Biochemist: The target is ATP synthase subunit delta from Chloroflexota.

Target sequence: MAVRGVAKRYARAVFDLAQEAGTIEAVQADLTTLANAVTDRVVGAFLTDPSVHEADKINAVRALFTGPEQQLTRSLAQMLVQRRRIDAAPEILEVYRDLALEARGIAIADVTTAVELSEQERAEVRQRLGSILGKQIELRTNVDPEIIGGLVARVGDQLIDGSVTTQLRAMRAALAH

Starting binder: QSNLTPGQRRVLVLRVLIIIAIRAGKLKEFKELASEISEDDISFFKSIFNDEEKKLFEKWKKEAEQ

In silico complex, binder last:
Amino acid sequence: MAVRGVAKRYARAVFDLAQEAGTIEAVQADLTTLANAVTDRVVGAFLTDPSVHEADKINAVRALFTGPEQQLTRSLAQMLVQRRRIDAAPEILEVYRDLALEARGIAIADVTTAVELSEQERAEVRQRLGSILGKQIELRTNVDPEIIGGLVARVGDQLIDGSVTTQLRAMRAALAH
Amino acid sequence: QSNLTPGQRRVLVLRVLIIIAIRAGKLKEFKELASEISEDDISFFKSIFNDEEKKLFEKWKKEAEQ
């Protein structure tokens, strides 16, 4: 099973509880702390090493979150250790951030191009998508020289309609001159 | 079972908890562990902490000695 699918389930559950409690931002900060620990060379190696006693791993992750207001994240971290899924913490954070943006009405647009977008082109893509969708855009760009048509755009989990993609390609062509 | 002796396990756990305390800003938790920090542990931390973490470690060590 890819870490992505597990991360989505944990992130959704944690986000829903944080939203209900009005603690979205505080929980995001806690998840950032957890992800940093998991990716640290020394602490991360400790947390993922099968020769380290589970009790010691639980002690370590609980030590990150000692406040009574941090019970949600403390419980999540302990559960991830118990299920041998602590390695999912960085992706749980990334999915959680996306959920938080979406809750604020910000659309996340993933745009893949054959050649890197200039800063001017990025601004125009953001503006055009924002106009089309009626939302603020968090633009994420990636380069893949192998893509057909020179540009692919996705908002959320949905591929952007072909007519929108055509408009973005036309805009990019215009900016080239 | 672990391949670590009880002494080796204690050193490993202590080091991880100190790293966590420094990076998470947990002074109280650092102070609870500070008396267990050996000279070998200090050498280890100097090899892995950046300059800001080293400064914080030294500051908190002095605070724990009070």

Structural biologist: All the structures and outcomes here are computed predictions, and none has been tested by experiment.

Biochemist: The first trial is V13→I, in the binder's first helix. Does it improve predicted binding?

Structural biologist: No, it is predicted to be a large regression. V13 rests against the target's F46 and D56, but with isoleucine the binder cannot be placed reliably, so there are no new contacts to explain the loss. The starting design remains the parent.

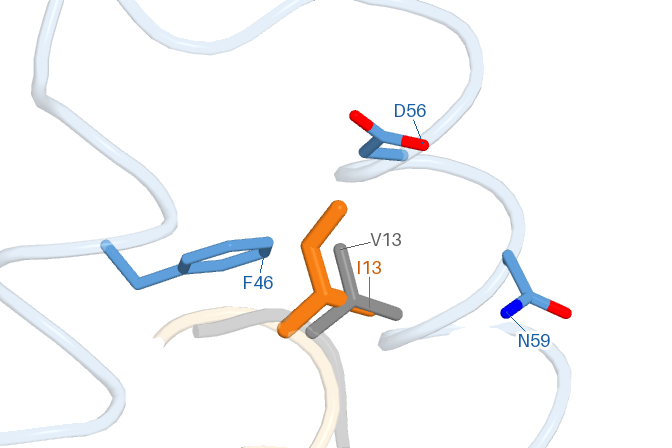
V13→I beside target F46, D56 and N59, with the old side chain in gray, the new one in orange and the target's residues in blue. In every panel, a dashed line is a polar contact in that particular model; a bond that most other predictions lack is treated as absent in the text.

Biochemist: Suppose I claim that L12→R, next door, gives a better predicted binder. Do you agree?

Structural biologist: I agree, it is predicted to bind better. Like leucine, arginine lies against target F46, and it adds a salt bridge to D49. Its long stem probably preserves the hydrophobic contact while its tip pairs with the acid. Binder I20 loses touch with target V43, but this variant becomes the parent.

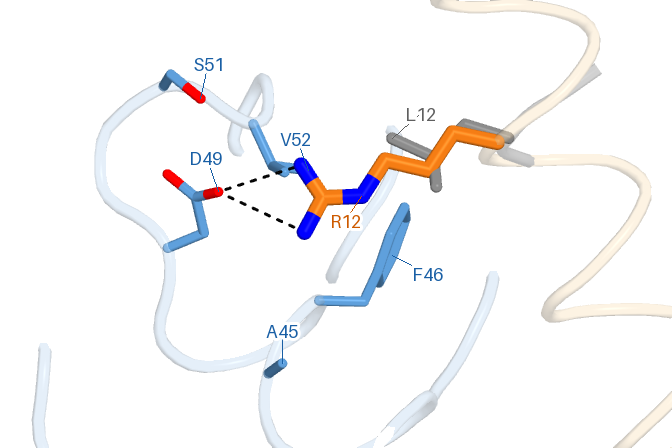
L12→R with target A45, F46, D49, S51 and V52.

Biochemist: Imagine the parent with only I48→V, in the third helix. How would its affinity compare?

Structural biologist: The predicted affinity is roughly unchanged. Both side chains meet target V42, so isoleucine's extra carbon seems dispensable. The parent keeps I48.

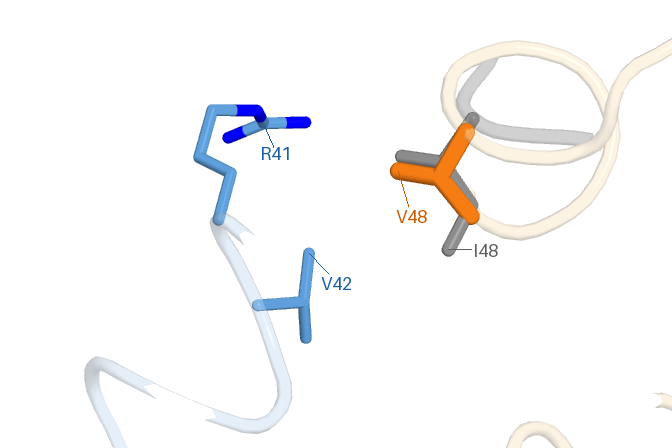
I48→V near target R41 and V42.

Biochemist: Pick the word for V13→W: stronger or weaker?

Structural biologist: Much weaker, by prediction. Tryptophan still touches target F46 and D56. Elsewhere, binder R9 comes away from target H53, while I20 regains V43. The rigid ring may be awkward to accommodate here, and the replacement is dropped.

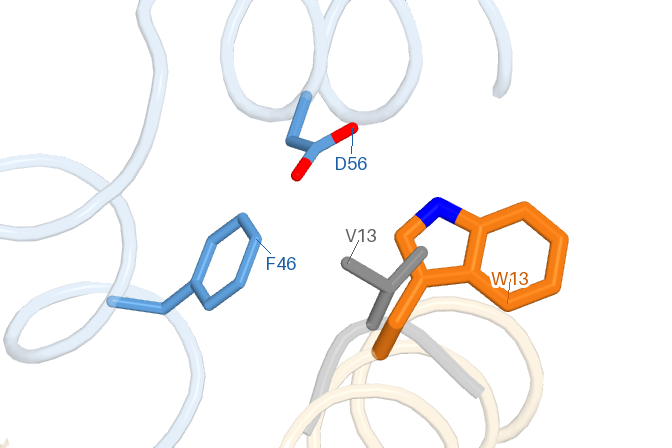
V13→W with target F46 and D56.

Biochemist: Does V16→L, further along the first helix, improve binding?

Structural biologist: No, the prediction is far worse. V16 nestles against target V43 and F46, whereas the leucine variant has no dependable binding arrangement. The space may be too tight for a longer side chain, though there are no new contacts to confirm that. V16 stays.

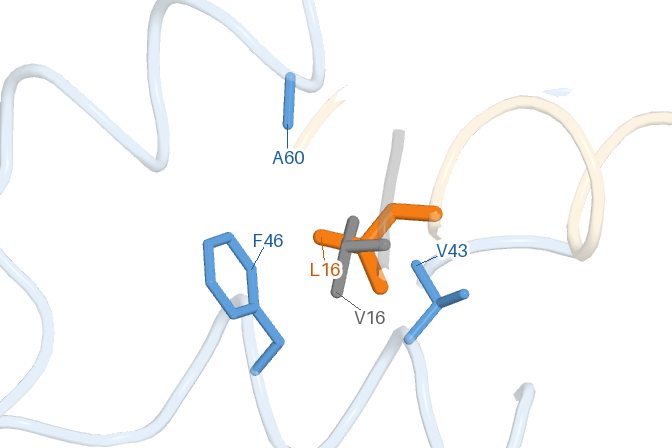
V16→L among target V43, F46 and A60.

Biochemist: Next claim: R23→L, also in the first helix, makes a better predicted binder. Agree or disagree?

Structural biologist: Disagree; the two are predicted to be about equal. Arginine's salt bridge to target D40 gives way to leucine resting on A37 and D40, while binder I20 picks up target V43 and binder A24 picks up L64. The added packing may offset the lost charge pair. The parent keeps R23.

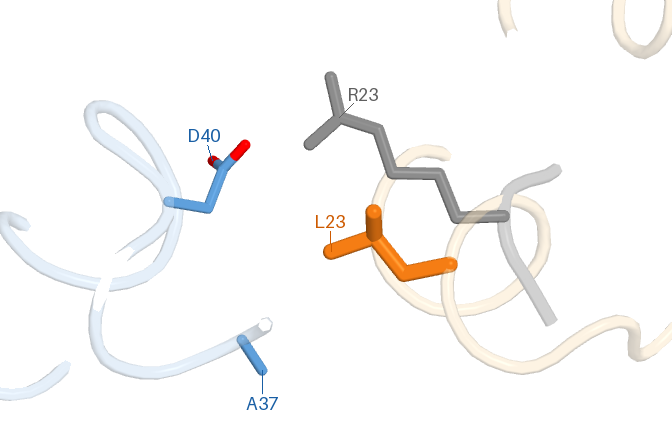
R23→L beside target A37 and D40.

Biochemist: If only E29→R, in the second helix, separates a variant from the parent, how does affinity compare?

Structural biologist: It is expected to be comparable. In this parent the glutamate only grazes target T66, and arginine only brushes N59. Neither engages much, which may be why reversing the charge matters so little. E29 stays.

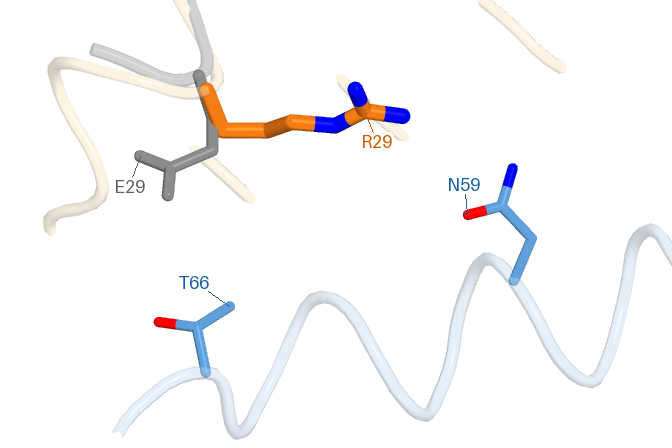
E29→R with target N59 and T66.

Biochemist: Stronger or weaker for A24→Q, back in the first helix?

Structural biologist: Stronger, according to the prediction. Alanine has no consistent contact with the target, while glutamine reaches L64. Binder K26, in the following loop, also gains hydrogen bonds to the backbone of target A63 and L64. The longer side chain plausibly fills out this edge of the interface. This is the new parent, carrying R12 and Q24.

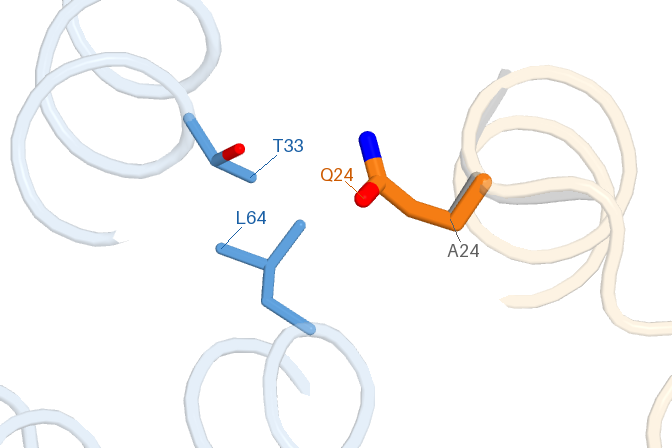
A24→Q near target T33 and L64.

Biochemist: Is E29→F an improvement in binding?

Structural biologist: No, a predicted regression. Glutamate's glancing contact with target T66 is exchanged for a ring against A63, and binder K26 loses its hydrogen bond to the A63 backbone. The ring may intrude where flexible, charged side chains cause no trouble. We keep E29.

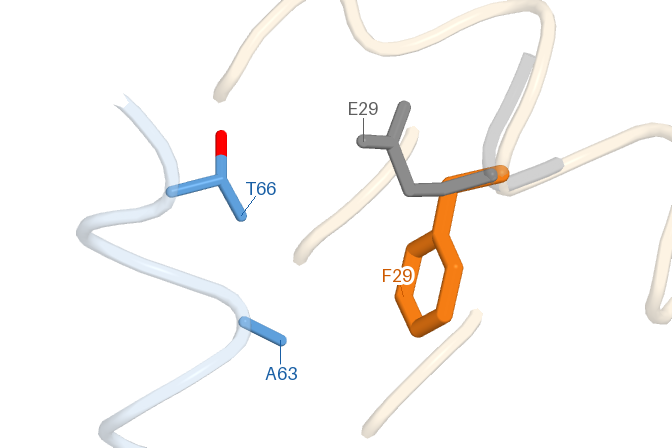
E29→F beside target A63 and T66.

Biochemist: Say I claim that F44→L, in the third helix, beats the parent. Do the predictions agree?

Structural biologist: They disagree; it binds worse in the model. Phenylalanine sits against target V42, which leucine hardly reaches. The larger ring is probably needed to cover that hydrophobic side chain, so F44 is retained.

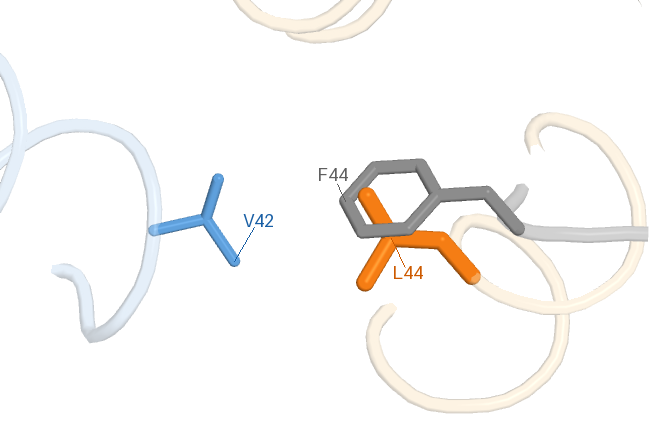
F44→L with target V42.

Biochemist: Picture V13→I again, now in the parent with R12 and Q24. How would affinity compare?

Structural biologist: Roughly unchanged, in the prediction. Isoleucine now contacts target F46 and D56, just as valine does. The earlier collapse therefore depends on the surrounding sequence; perhaps the added contacts hold the binder in place. V13 stays in the parent.

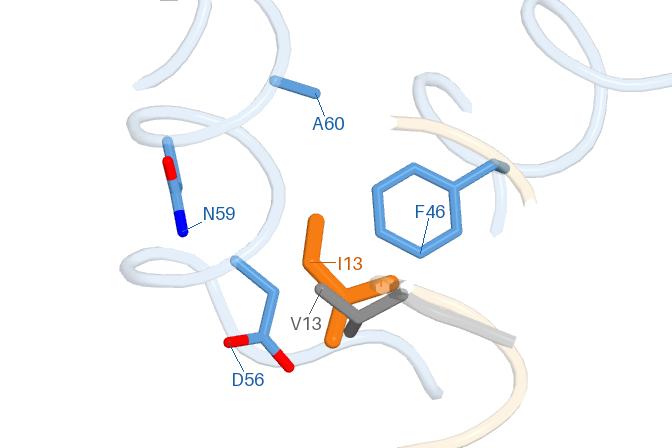
V13→I among target F46, D56, N59 and A60.

Biochemist: Which word fits Q24→E, stronger or weaker?

Structural biologist: Neither; predicted binding is about equal. Glutamate keeps the contact with target L64, although binder K26 loses its hydrogen bonds to the backbone of A63 and L64. That suggests reaching L64 matters more than those bonds do. Q24 is kept.

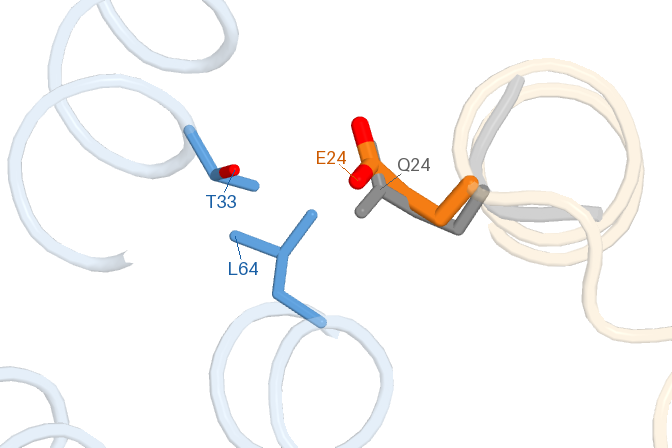
Q24→E near target T33 and L64.

Biochemist: Does V13→K improve binding?

Structural biologist: Yes, it is a predicted improvement. Lysine keeps valine's contacts with target F46 and D56, extends to N59 and forms a salt bridge with D56. Binder R9 loses a hydrogen bond to target H53. A flexible chain with a positive tip seems suited to this mixed aromatic and acidic surface, offering a charge that valine, isoleucine and tryptophan lack. K13 joins R12 and Q24 in the new parent.

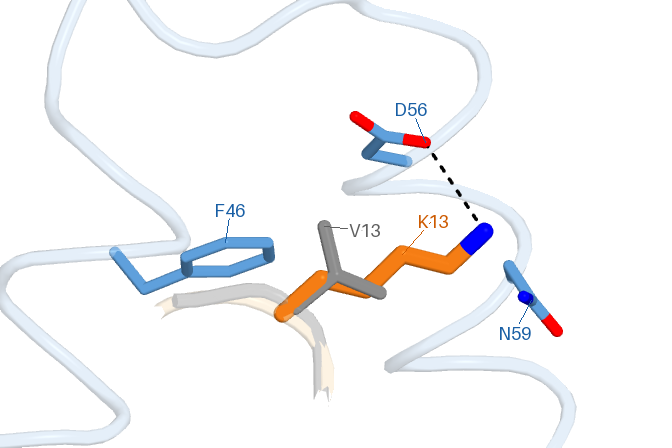
V13→K with target F46, D56 and N59.

Biochemist: Another claim: Q24→L is predicted to bind better than the parent. Agree or disagree?

Structural biologist: Disagree; they come out about level. Leucine keeps the contact with target L64 and adds T33, while binder K26 again loses its backbone bonds to A63 and L64. Length seems to count for more than polarity at position 24. The parent keeps glutamine.

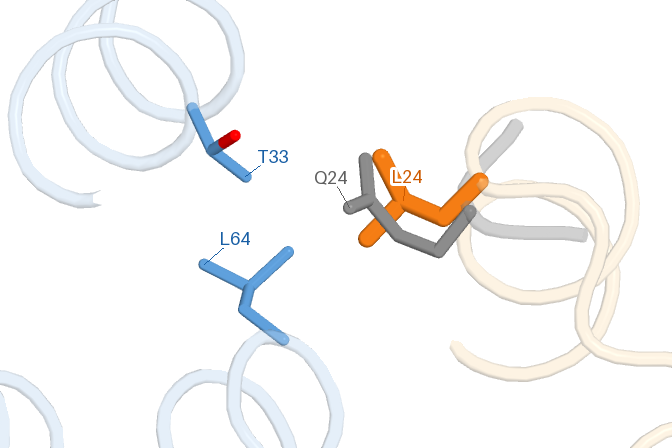
Q24→L beside target T33 and L64.

Biochemist: Imagine changing only Q1→S, in the binder's N-terminal loop. How would affinity compare?

Structural biologist: The modelled affinity is about the same. Either residue hydrogen-bonds to target S51 through its own backbone, so the side chain probably matters little. Q1 stays.

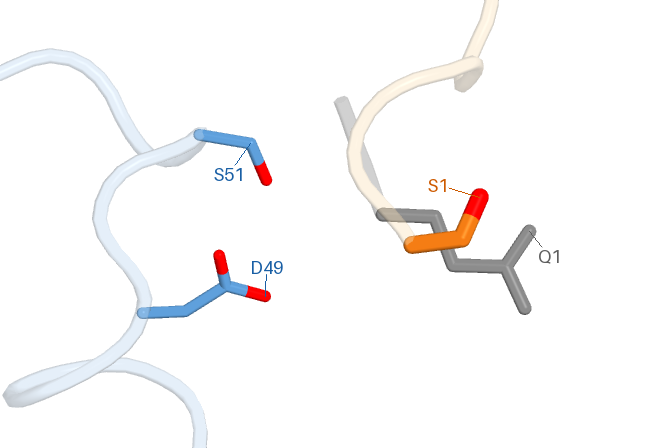
Q1→S near target D49 and S51.

Biochemist: Which design comes out best overall?

Structural biologist: The one combining L12→R, V13→K and A24→Q. It is predicted to bind far better than the starting design, and its interface is modelled with confidence.

Final binder: QSNLTPGQRRVRKLRVLIIIAIRQGKLKEFKELASEISEDDISFFKSIFNDEEKKLFEKWKKEAEQ

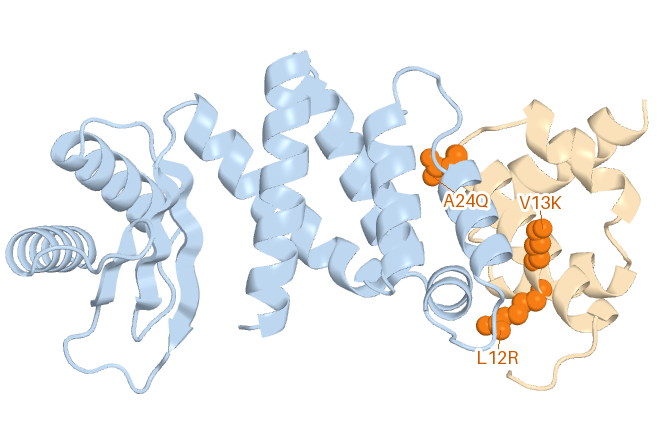
The whole final complex, with the target in pale blue, the binder in pale orange and the side chains that differ from the start as orange spheres.

Biochemist: So what does this target want from a binder?

Structural biologist: The predictions favor a hydrophobic center with complementary charges around it, supplied mostly by the binder's first helix. Binder V16 meets target V43 and F46, I19 meets V42 and V43, and I20 meets A60, A63 and L64, although no trial varies I19 or I20. The third helix covers target V42, preferring phenylalanine to leucine at position 44 and accepting isoleucine or valine at 48.

At binder positions 12 and 13, they favor long, positive side chains that lie against target F46 while pairing with D49 and D56, respectively. Position 24 does best with enough length to reach target L64, whether from glutamine, glutamate or leucine. Binder R23 pairs with target D40, and K26 bonds to T66 and the nearby backbone, but the R23 salt bridge and the K26 backbone bonds can each be traded away without a clear predicted cost.

The replacements to avoid, on these predictions, are leucine at 16 or 44, tryptophan at 13 and phenylalanine at 29. Isoleucine at 13 offers no predicted gain, and whether it is tolerated depends on the rest of the binder.